The target is a histone-like transcription factor from Candidatus Nanohaloarchaea.

Target sequence: MEFSTSKMKEMIKDEGDKRVSEESAEELGQVIEMFAGDVAEEATAIAGDNDRKTVRAEDVREALR

Starting minibinder sequence: NDSKAVIKMIKIIKEINRKLAMLKEVIEEIKEEESEEELEELKEEEEELILEIIRLLRKLLMVIRKVPDREIRRAGLKTVGELFIKLFKQ

Here is the predicted structure of the unmutated complex.
Amino acid sequence: MEFSTSKMKEMIKDEGDKRVSEESAEELGQVIEMFAGDVAEEATAIAGDNDRKTVRAEDVREALR
Amino acid sequence: NDSKAVIKMIKIIKEINRKLAMLKEVIEEIKEEESEEELEELKEEEEELILEIIRLLRKLLMVIRKVPDREIRRAGLKTVGELFIKLFKQ
Repeated sequence: MEFSTSKMKEMIKDEGDKRVSEESAEELGQVIEMFAGDVAEEATAIAGDNDRKTVRAEDVREALR
Repeated sequence: NDSKAVIKMIKIIKEINRKLAMLKEVIEEIKEEESEEELEELKEEEEELILEIIRLLRKLLMVIRKVPDREIRRAGLKTVGELFIKLFKQ
């Protein structure tokens, strides 16, 4: 896959470079959203551990501790 | 079964750090390169490394989700955050 990607970029210079940058930005956005969701789920669990239904900033901080 | 997931997490983390080190080297080479042809190749390598790191971070999150132990999941999430910071500071 990596070798095939490199060949495609070489053959499509103008559009290839732009397309790779857009693909990276799109994938980064998706992974950041996954991460944020997973942290929120852990923060919710921490709030529940403390008998609270409201998630506080400290719960988010603890999820990342 | 936690042992297998933790081993997998460690392997992915090591690979991400290896690619971050490669990325740092490529960025330093870009600063010193005067040939337009070599600069273009180095920038292509830079973008490829960034994309590979992003995809490894996705894979790491997927492995973390499968870990039953909450404390291990939290440690994994912390590590993901630290790796994002390393990537953004390039």

All structures and binding outcomes described here are computed predictions, and none has been measured.

## Mutant 1: positions 48 and 77

The binder receives p.Glu48Arg and p.Leu77Ile. Glu48 has no lasting target contact, while Leu77 rests against the target's Phe35, Asp38, Val39 and Glu42. Versus the incumbent (the best design so far, here the starting one), the mutant is predicted to bind about equally well, and it is not kept.

Ile77 retains only Asp38, and nearby salt bridges rearrange. Binder Arg70 gains target Glu42 and Ala45, which may offset the lost packing.

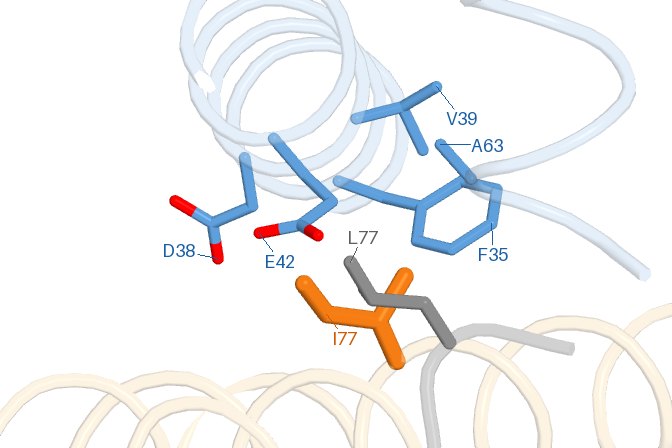
Close-up of p.Leu77Ile, with the old side chain gray, the new one orange and target residues including Phe35, Asp38, Val39 and Glu42 blue. Here and below, any dashes link polar atoms that lie close in one sampled model; the text follows the consensus of the predictions, so the two can differ.

## Mutant 2: positions 54, 55 and 79

This mutant combines p.Ile54Leu, p.Arg55Lys and p.Thr79Val. Ile54 lies against target Glu27 and Leu28, Arg55 forms salt bridges with target Glu23 and Glu27, and Thr79 has no steady partner. Predicted target engagement is reduced, and the incumbent stays.

No reliable bound arrangement emerges. Although the interface mutations conserve hydrophobicity and charge, side-chain shape may matter here too.

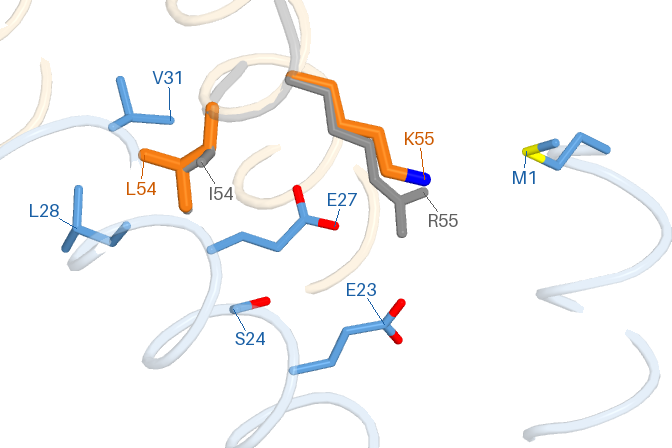
Mutations p.Ile54Leu and p.Arg55Lys, laid onto the earlier design's pose, with target Glu23, Glu27 and Leu28.

## Mutant 3: positions 5, 52 and 88

Among p.Ala5Tyr, p.Glu52Gln and p.Phe88Ile, only the last replaces a contact residue, as Phe88 leans on target Leu28. The mutant is predicted to preserve affinity and is set aside.

Ile88 does not hold the target, and binder Arg74 and Leu77 lose touch with target Glu42. The aromatic ring seems dispensable in this setting.

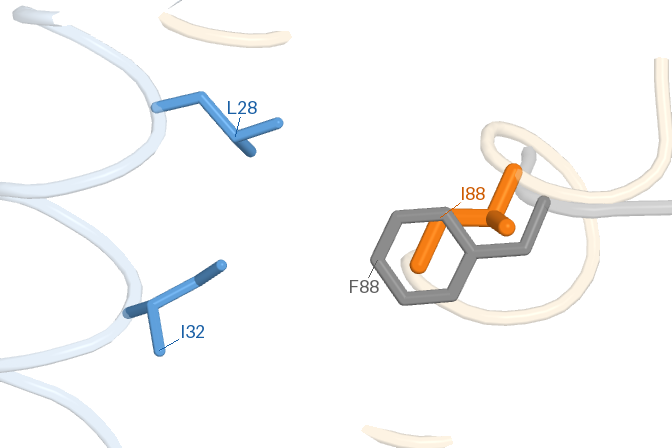
The p.Phe88Ile site beside target Leu28 and Ile32.

## Mutant 4: positions 58 and 61

The mutations p.Arg58Glu and p.Leu61Glu fall in the binder's second helix. Arg58 hydrogen-bonds to target Gln30 and lies across Val31 and Met34, while Leu61 meets target Met34 and Phe35. For modelled binding, the pair is severely detrimental and is discarded.

The binder can no longer be placed with confidence. Carboxylates are costly to strip of water, and the nonpolar patch on this acidic helix probably offers little in return.

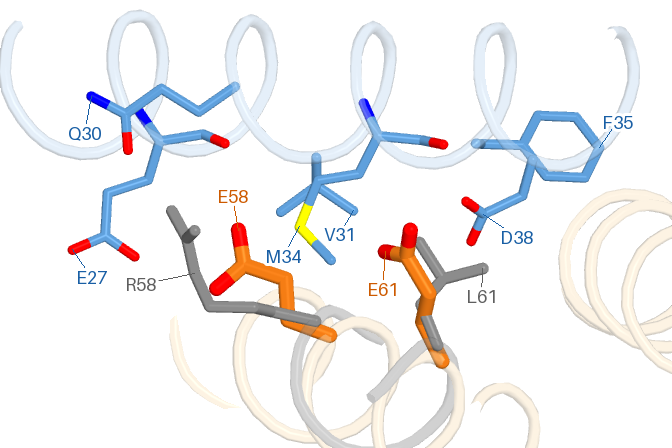
Mutations p.Arg58Glu and p.Leu61Glu, laid onto the earlier design's pose, with target Gln30, Val31, Met34 and Phe35.

## Mutant 5: positions 44, 48 and 88

Next come p.Glu44Lys, p.Glu48Leu and p.Phe88Leu. Glu44 sits near the similarly charged target Asp17, Glu48 has no target partner, and Phe88 touches target Leu28. The set appears to leave predicted binding about the same and is not adopted.

None of the new residues engages the target steadily, and binder Glu40 no longer approaches Asp17. Relieved repulsion may balance lost packing, or both may be unimportant.

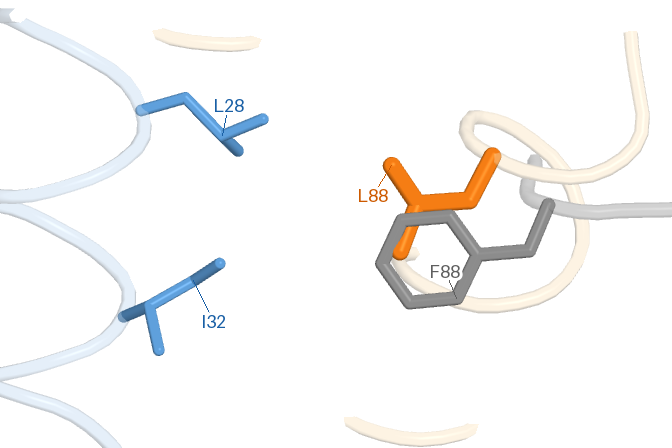
The p.Phe88Leu site beside target Leu28 and Ile32.

## Mutant 6: positions 52 and 62

The second helix takes p.Glu52Gln and p.Met62Leu. Glu52 makes no persistent contact, and Met62 only grazes target Met34. The mutant is predicted to be the stronger binder and becomes the incumbent.

Leu62 settles against Met34, extending the nonpolar contact made by binder Arg58 and Leu61. This is the likelier cause, since Gln52 remains uninvolved and also appeared in a neutral mutant, although neither mutation is tested alone.

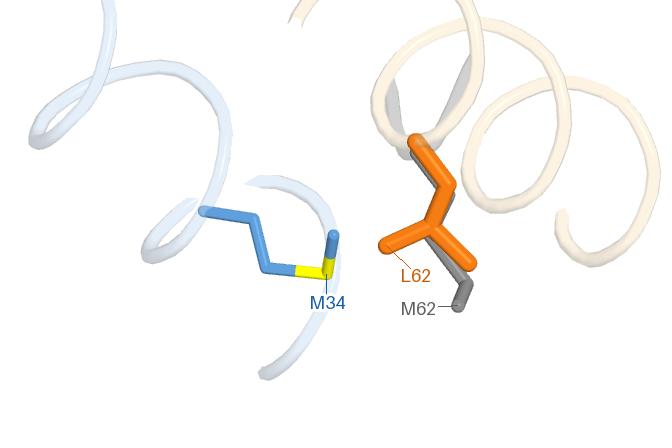
The p.Met62Leu site beside target Met34.

## Mutant 7: positions 11 and 20

In the first helix, p.Lys11Ala and p.Leu20Phe replace residues without steady target contacts. Computed engagement improves, and both mutations are carried forward.

Neither new side chain joins the interface. Elsewhere, binder Ile54 gains target Ser24, while binder Lys78 loses target Leu64. The binder's helices may pack together differently, but the contacts do not explain the gain.

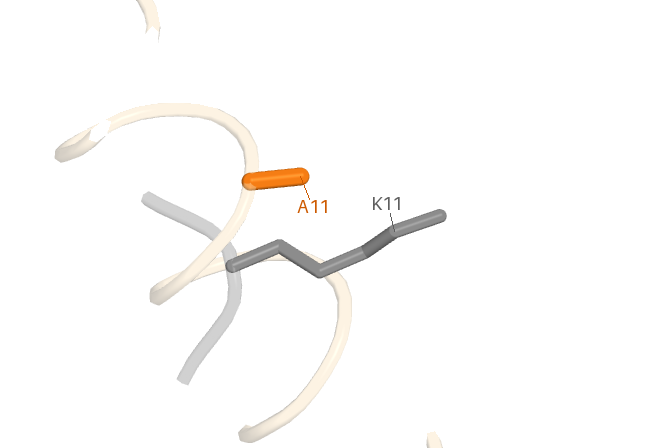
The p.Lys11Ala site, with no target residue near enough to draw.

## Mutant 8: positions 40, 43 and 71

The mutations p.Glu40Lys, p.Lys43Gln and p.Glu71Pro alter second- and third-helix residues that lack stable target partners in the incumbent. The combination is predicted to enhance affinity, and all three are retained.

Gln43 just brushes target Arg19. Binder Arg70 gains a salt bridge to target Glu42 and packing against Ala45, while binder Arg74 also settles onto Glu42. Proline often suits the start of a helix, so Pro71 might help position these arginines, though its contribution is not isolated.

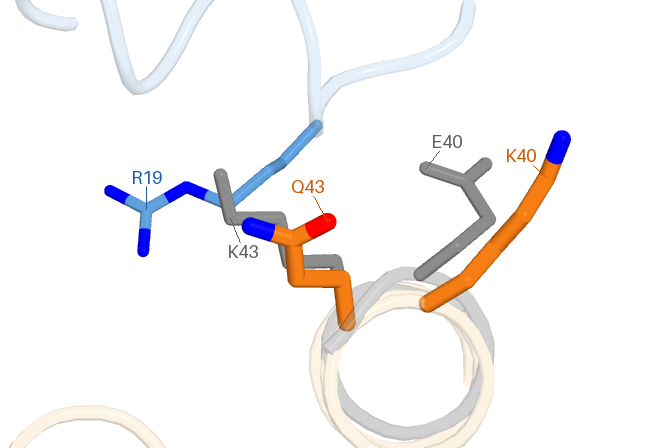
Mutations p.Glu40Lys and p.Lys43Gln with target Arg19.

## Mutant 9: positions 51, 55 and 65

This mutant carries p.Leu51Ser, p.Arg55Asn and p.Arg65Glu. Leu51 covers target Glu23, Ser24 and Glu27, Arg55 pairs with those glutamates, and Arg65 pairs with target Asp38. The changes are detrimental to predicted binding and are dropped.

Ser51 and Asn55 scarcely reach the target, Glu65 sets a negative charge beside Asp38, and binder Phe88 leaves target Leu28. Shorter reach and charge repulsion plausibly both contribute.

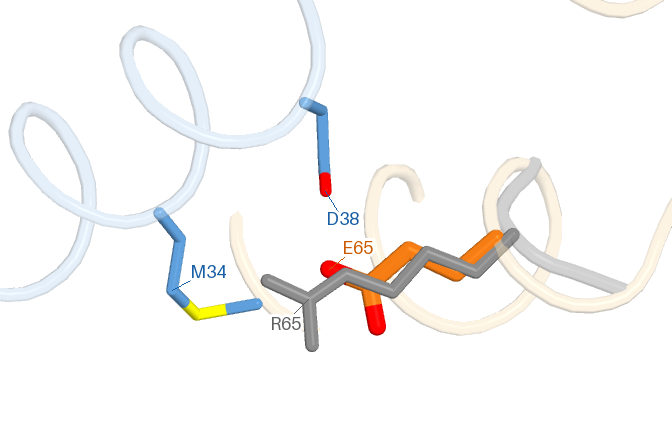
The p.Arg65Glu site beside target Met34 and Asp38.

## Mutant 10: positions 46, 70 and 74

Here p.Glu46Ile, at a noncontacting position, accompanies p.Arg70Asn and p.Arg74Lys. Arg70 bridges to target Glu42 and Asp49 and touches Ala45. Arg74 bridges to target Glu42 and Glu62 and lies against Ile46 and Ala63. The set appears to impair modelled binding greatly, so the incumbent stands.

Asn70 offers only a hydrogen bond to Glu42. Lys74 keeps Glu62 and Ala63 but loses Glu42 and Ile46. Arginine's length and broad guanidinium group probably link these separated acids as the replacements cannot.

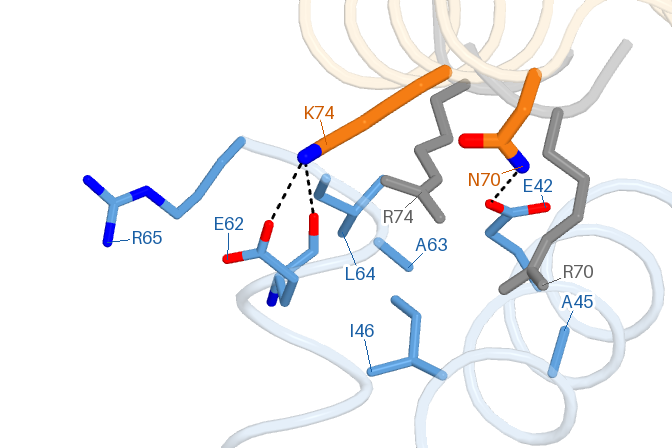
Mutations p.Arg70Asn and p.Arg74Lys with target Glu42, Ala45, Ile46, Glu62 and Ala63.

## Mutant 11: positions 46, 61 and 70

The mutations are p.Glu46Asp, p.Leu61His and p.Arg70Lys. Glu46 has no steady partner, Leu61 sits on target Met34 and Phe35, and Arg70 reaches target Glu42, Ala45 and Asp49. The mutant is expected to be a far weaker binder than the incumbent and is rejected.

No dependable complex is obtained. A polar imidazole on the nonpolar patch is a plausible cause, although lysine may also substitute poorly for Arg70.

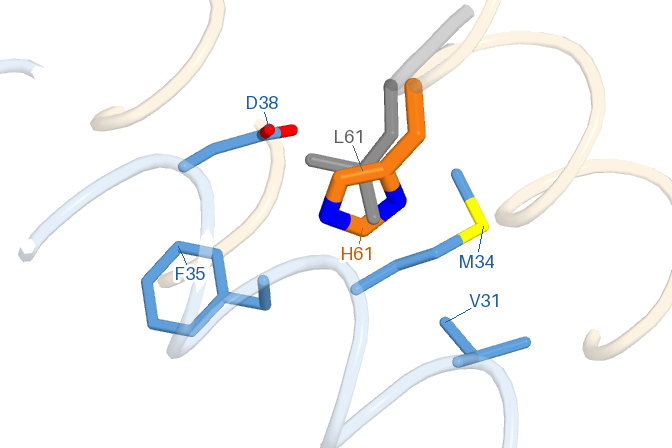
The p.Leu61His site with target Val31, Met34, Phe35 and Asp38.

## Mutant 12: positions 7 and 10

With p.Ile7Ala and p.Ile10Thr, the first helix exchanges isoleucines that make no regular target contact. Predicted engagement is comparable to that of the incumbent, which remains in place.

The smaller replacements also stay out of the interface, probably explaining the tolerance.

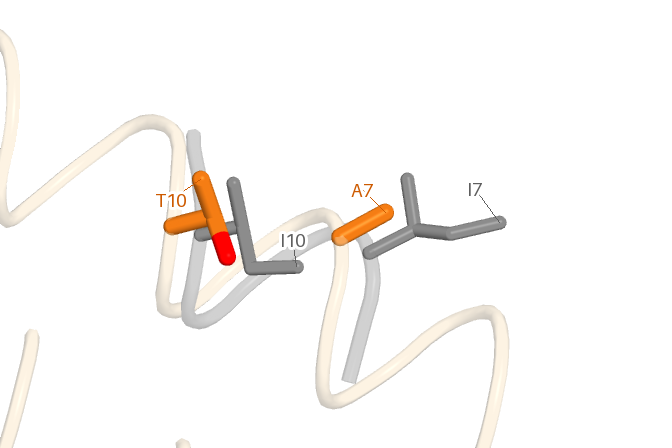
Mutations p.Ile7Ala and p.Ile10Thr, with no target residue near enough to draw.

## Mutant 13: positions 61, 74 and 77

This mutant joins p.Leu61Met, p.Arg74His and p.Leu77Val. Leu61 contacts target Met34 and Phe35, Arg74 links target Glu42 and Glu62, and Leu77 covers target Phe35, Asp38 and Val39. It is predicted to lower affinity sharply and is not kept.

Met61 preserves the packing and adds target Val31. His74 makes hydrogen bonds in place of salt bridges, Val77 reaches only Val39, and binder Arg73 loses its bridge to Glu42. These third-helix losses seem the likelier cause.

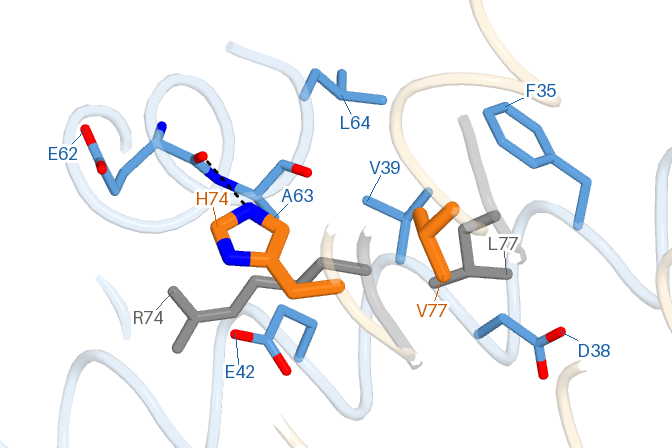
Mutations p.Arg74His and p.Leu77Val with target Phe35, Val39, Glu42 and Glu62.

## Mutant 14: positions 3 and 88

Now p.Ser3Met is paired with p.Phe88Ile. Ser3 lacks a target partner, while Phe88 in this incumbent touches target Met11 and Leu28. For computed binding the pair is detrimental, and it is left behind.

Neither new residue holds the target, and binder Arg70 slips off target Ala45. Because p.Phe88Ile was tolerated earlier, its cost may depend on the surrounding sequence, or the new Met3 may act indirectly.

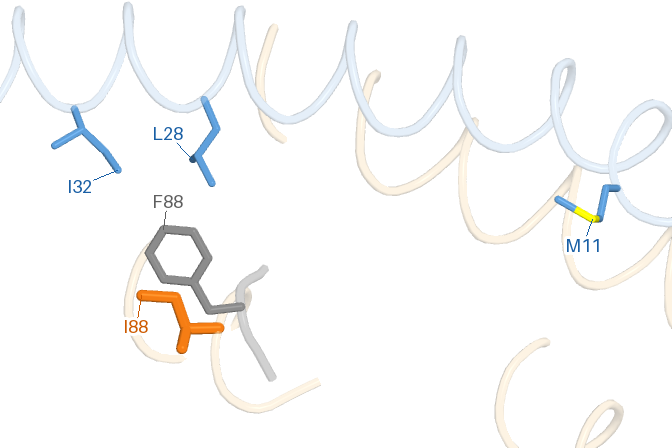
The p.Phe88Ile site beside target Met11, Leu28 and Ile32.

## Mutant 15: positions 30, 55 and 84

The binder receives p.Ile30Ala, p.Arg55Ser and p.Phe84Trp. Ile30 is outside the interface, Arg55 pairs with target Glu23 and Glu27, and Phe84 nestles among target Leu28, Val31, Ile32 and Phe35. The changes appear to impair predicted binding severely and are discarded.

The modelling finds no convincing placement. Tryptophan may be too bulky, serine cannot form salt bridges, and alanine could loosen the binder's fold, but these effects cannot be separated.

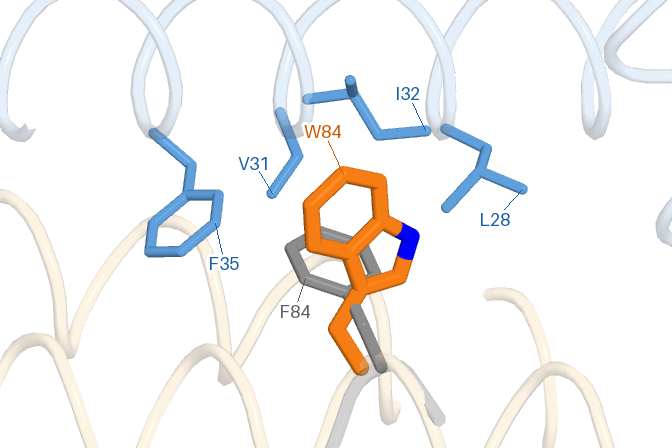
The p.Phe84Trp site with target Leu28, Val31, Ile32 and Phe35.

## Mutant 16: positions 43 and 58

The second helix takes p.Gln43Glu and p.Arg58Phe. Gln43 skims target Arg19, while Arg58 hydrogen-bonds to target Gln30 and covers Val31 and Met34. The mutant is predicted to bind much more weakly than the incumbent, which stays.

Phe58 keeps the packing without the hydrogen bond, and Glu43 finds no partner. Binder Arg73 and Leu77 lose target Glu42 and Val39, respectively. Position 58 probably needs arginine's charged, hydrogen-bonding tip, and both mutations make the binder more negative against an acidic target.

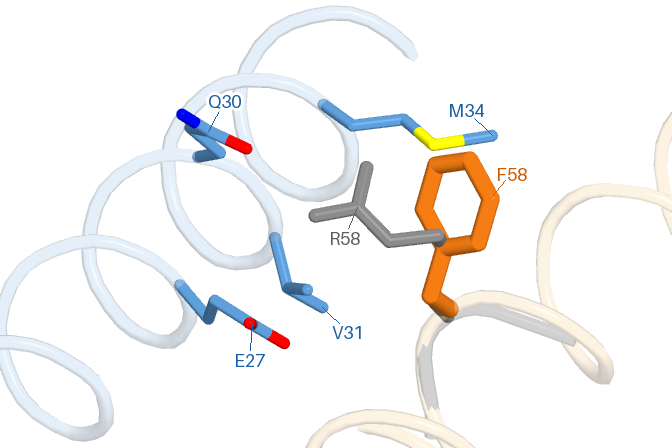
The p.Arg58Phe site with target Glu27, Gln30, Val31 and Met34.

## Mutant 17: positions 68, 84 and 88

A loop mutation, p.Pro68Lys, accompanies p.Phe84Ile and p.Phe88Ile. Pro68 makes no steady contact, Phe84 meets target Leu28, Val31, Ile32 and Phe35, and Phe88 meets target Met11 and Leu28. Predicted engagement improves, and this mutant becomes the incumbent.

Ile84 keeps only Ile32 and Phe35, Ile88 hardly reaches Leu28, and Lys68 has no target partner. The thinner contacts do not explain the improvement. A change in loop geometry, added positive charge or an easier fit of the paired isoleucines could contribute.

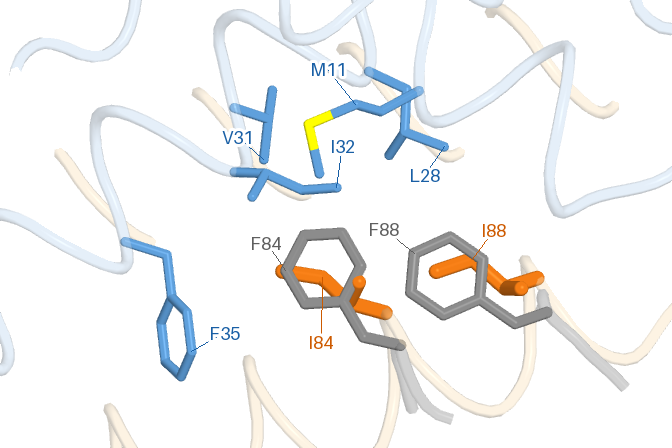
Mutations p.Phe84Ile and p.Phe88Ile with target Met11, Leu28, Val31, Ile32 and Phe35.

## Mutant 18: positions 51, 58 and 70

The mutations are p.Leu51Phe, p.Arg58Thr and p.Arg70Ser. Leu51 touches target Glu23 and Ser24, Arg58 engages target Gln30, Val31 and Met34, and Arg70 spans target Glu42, Ala45 and Asp49. The set is predicted to lower affinity greatly and is not adopted.

Phe51 spreads onto target Val20 and Glu27, but Thr58 retains only Met34, Ser70 merely grazes Glu42, and binder Arg55 loses its bridge to Glu23. Losing the arginines probably outweighs any added packing.

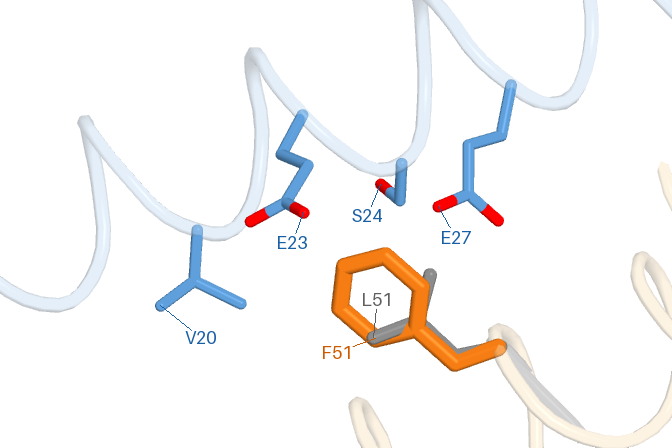
The p.Leu51Phe site, with the old binder laid onto the new pose, beside target Val20, Glu23, Ser24 and Glu27.

## The resulting design

The best design overall is mutant 17, which is predicted to bind far better than the starting sequence, through a confidently modelled interface. It carries p.Lys11Ala, p.Leu20Phe, p.Glu40Lys, p.Lys43Gln, p.Glu52Gln, p.Met62Leu, p.Pro68Lys, p.Glu71Pro, p.Phe84Ile and p.Phe88Ile.

Final sequence: NDSKAVIKMIAIIKEINRKFAMLKEVIEEIKEEESEEELKELQEEEEELILQIIRLLRKLLLVIRKVKDRPIRRAGLKTVGELIIKLIKQ

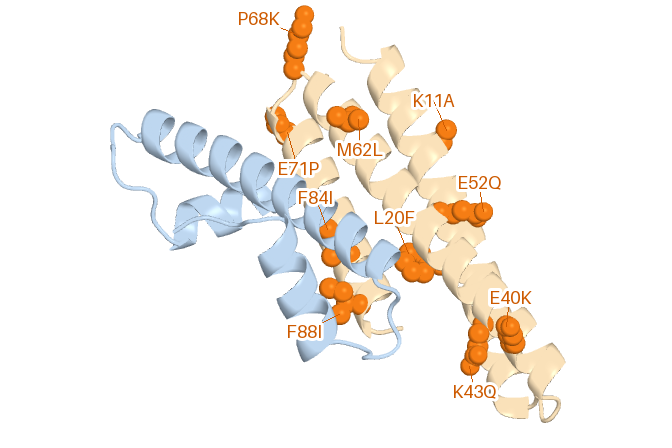
The whole final complex, with the target pale blue, the binder pale orange and side chains that differ from the start as orange spheres.

## What the target wants

The predictions favor a nonpolar center bordered by arginines, presented by the binder's second and third helices. Binder Leu61, Leu62, Leu77, Val80 and Ile84 cover the target patch around Ile32, Met34, Phe35 and Val39, while binder Leu51 and Ile54 extend the packing toward target Ser24 and Leu28. Aliphatic side chains suit these positions, and aromatic rings at binder positions 84 and 88 are not required. At the edge, binder Glu47 hydrogen-bonds to target Ser21 and Ser24.

Around that center, binder Arg55 pairs with target Glu23 and Glu27, and binder Arg65 with target Asp38. Binder Arg70, Arg73 and Arg74 engage the target's acidic group of Glu42, Asp49 and Glu62. Binder Arg58 combines nonpolar packing with a hydrogen bond to target Gln30. Every mutant that replaces an interface arginine fares worse in prediction, even with lysine, although each also carries other mutations.

With the same caution, the predictions disfavor acids at binder positions 58 and 65, polar or charged residues at 61, and tryptophan at 84. They favor keeping the arginines and central leucines intact while varying the margins of the interface and the scaffold behind it.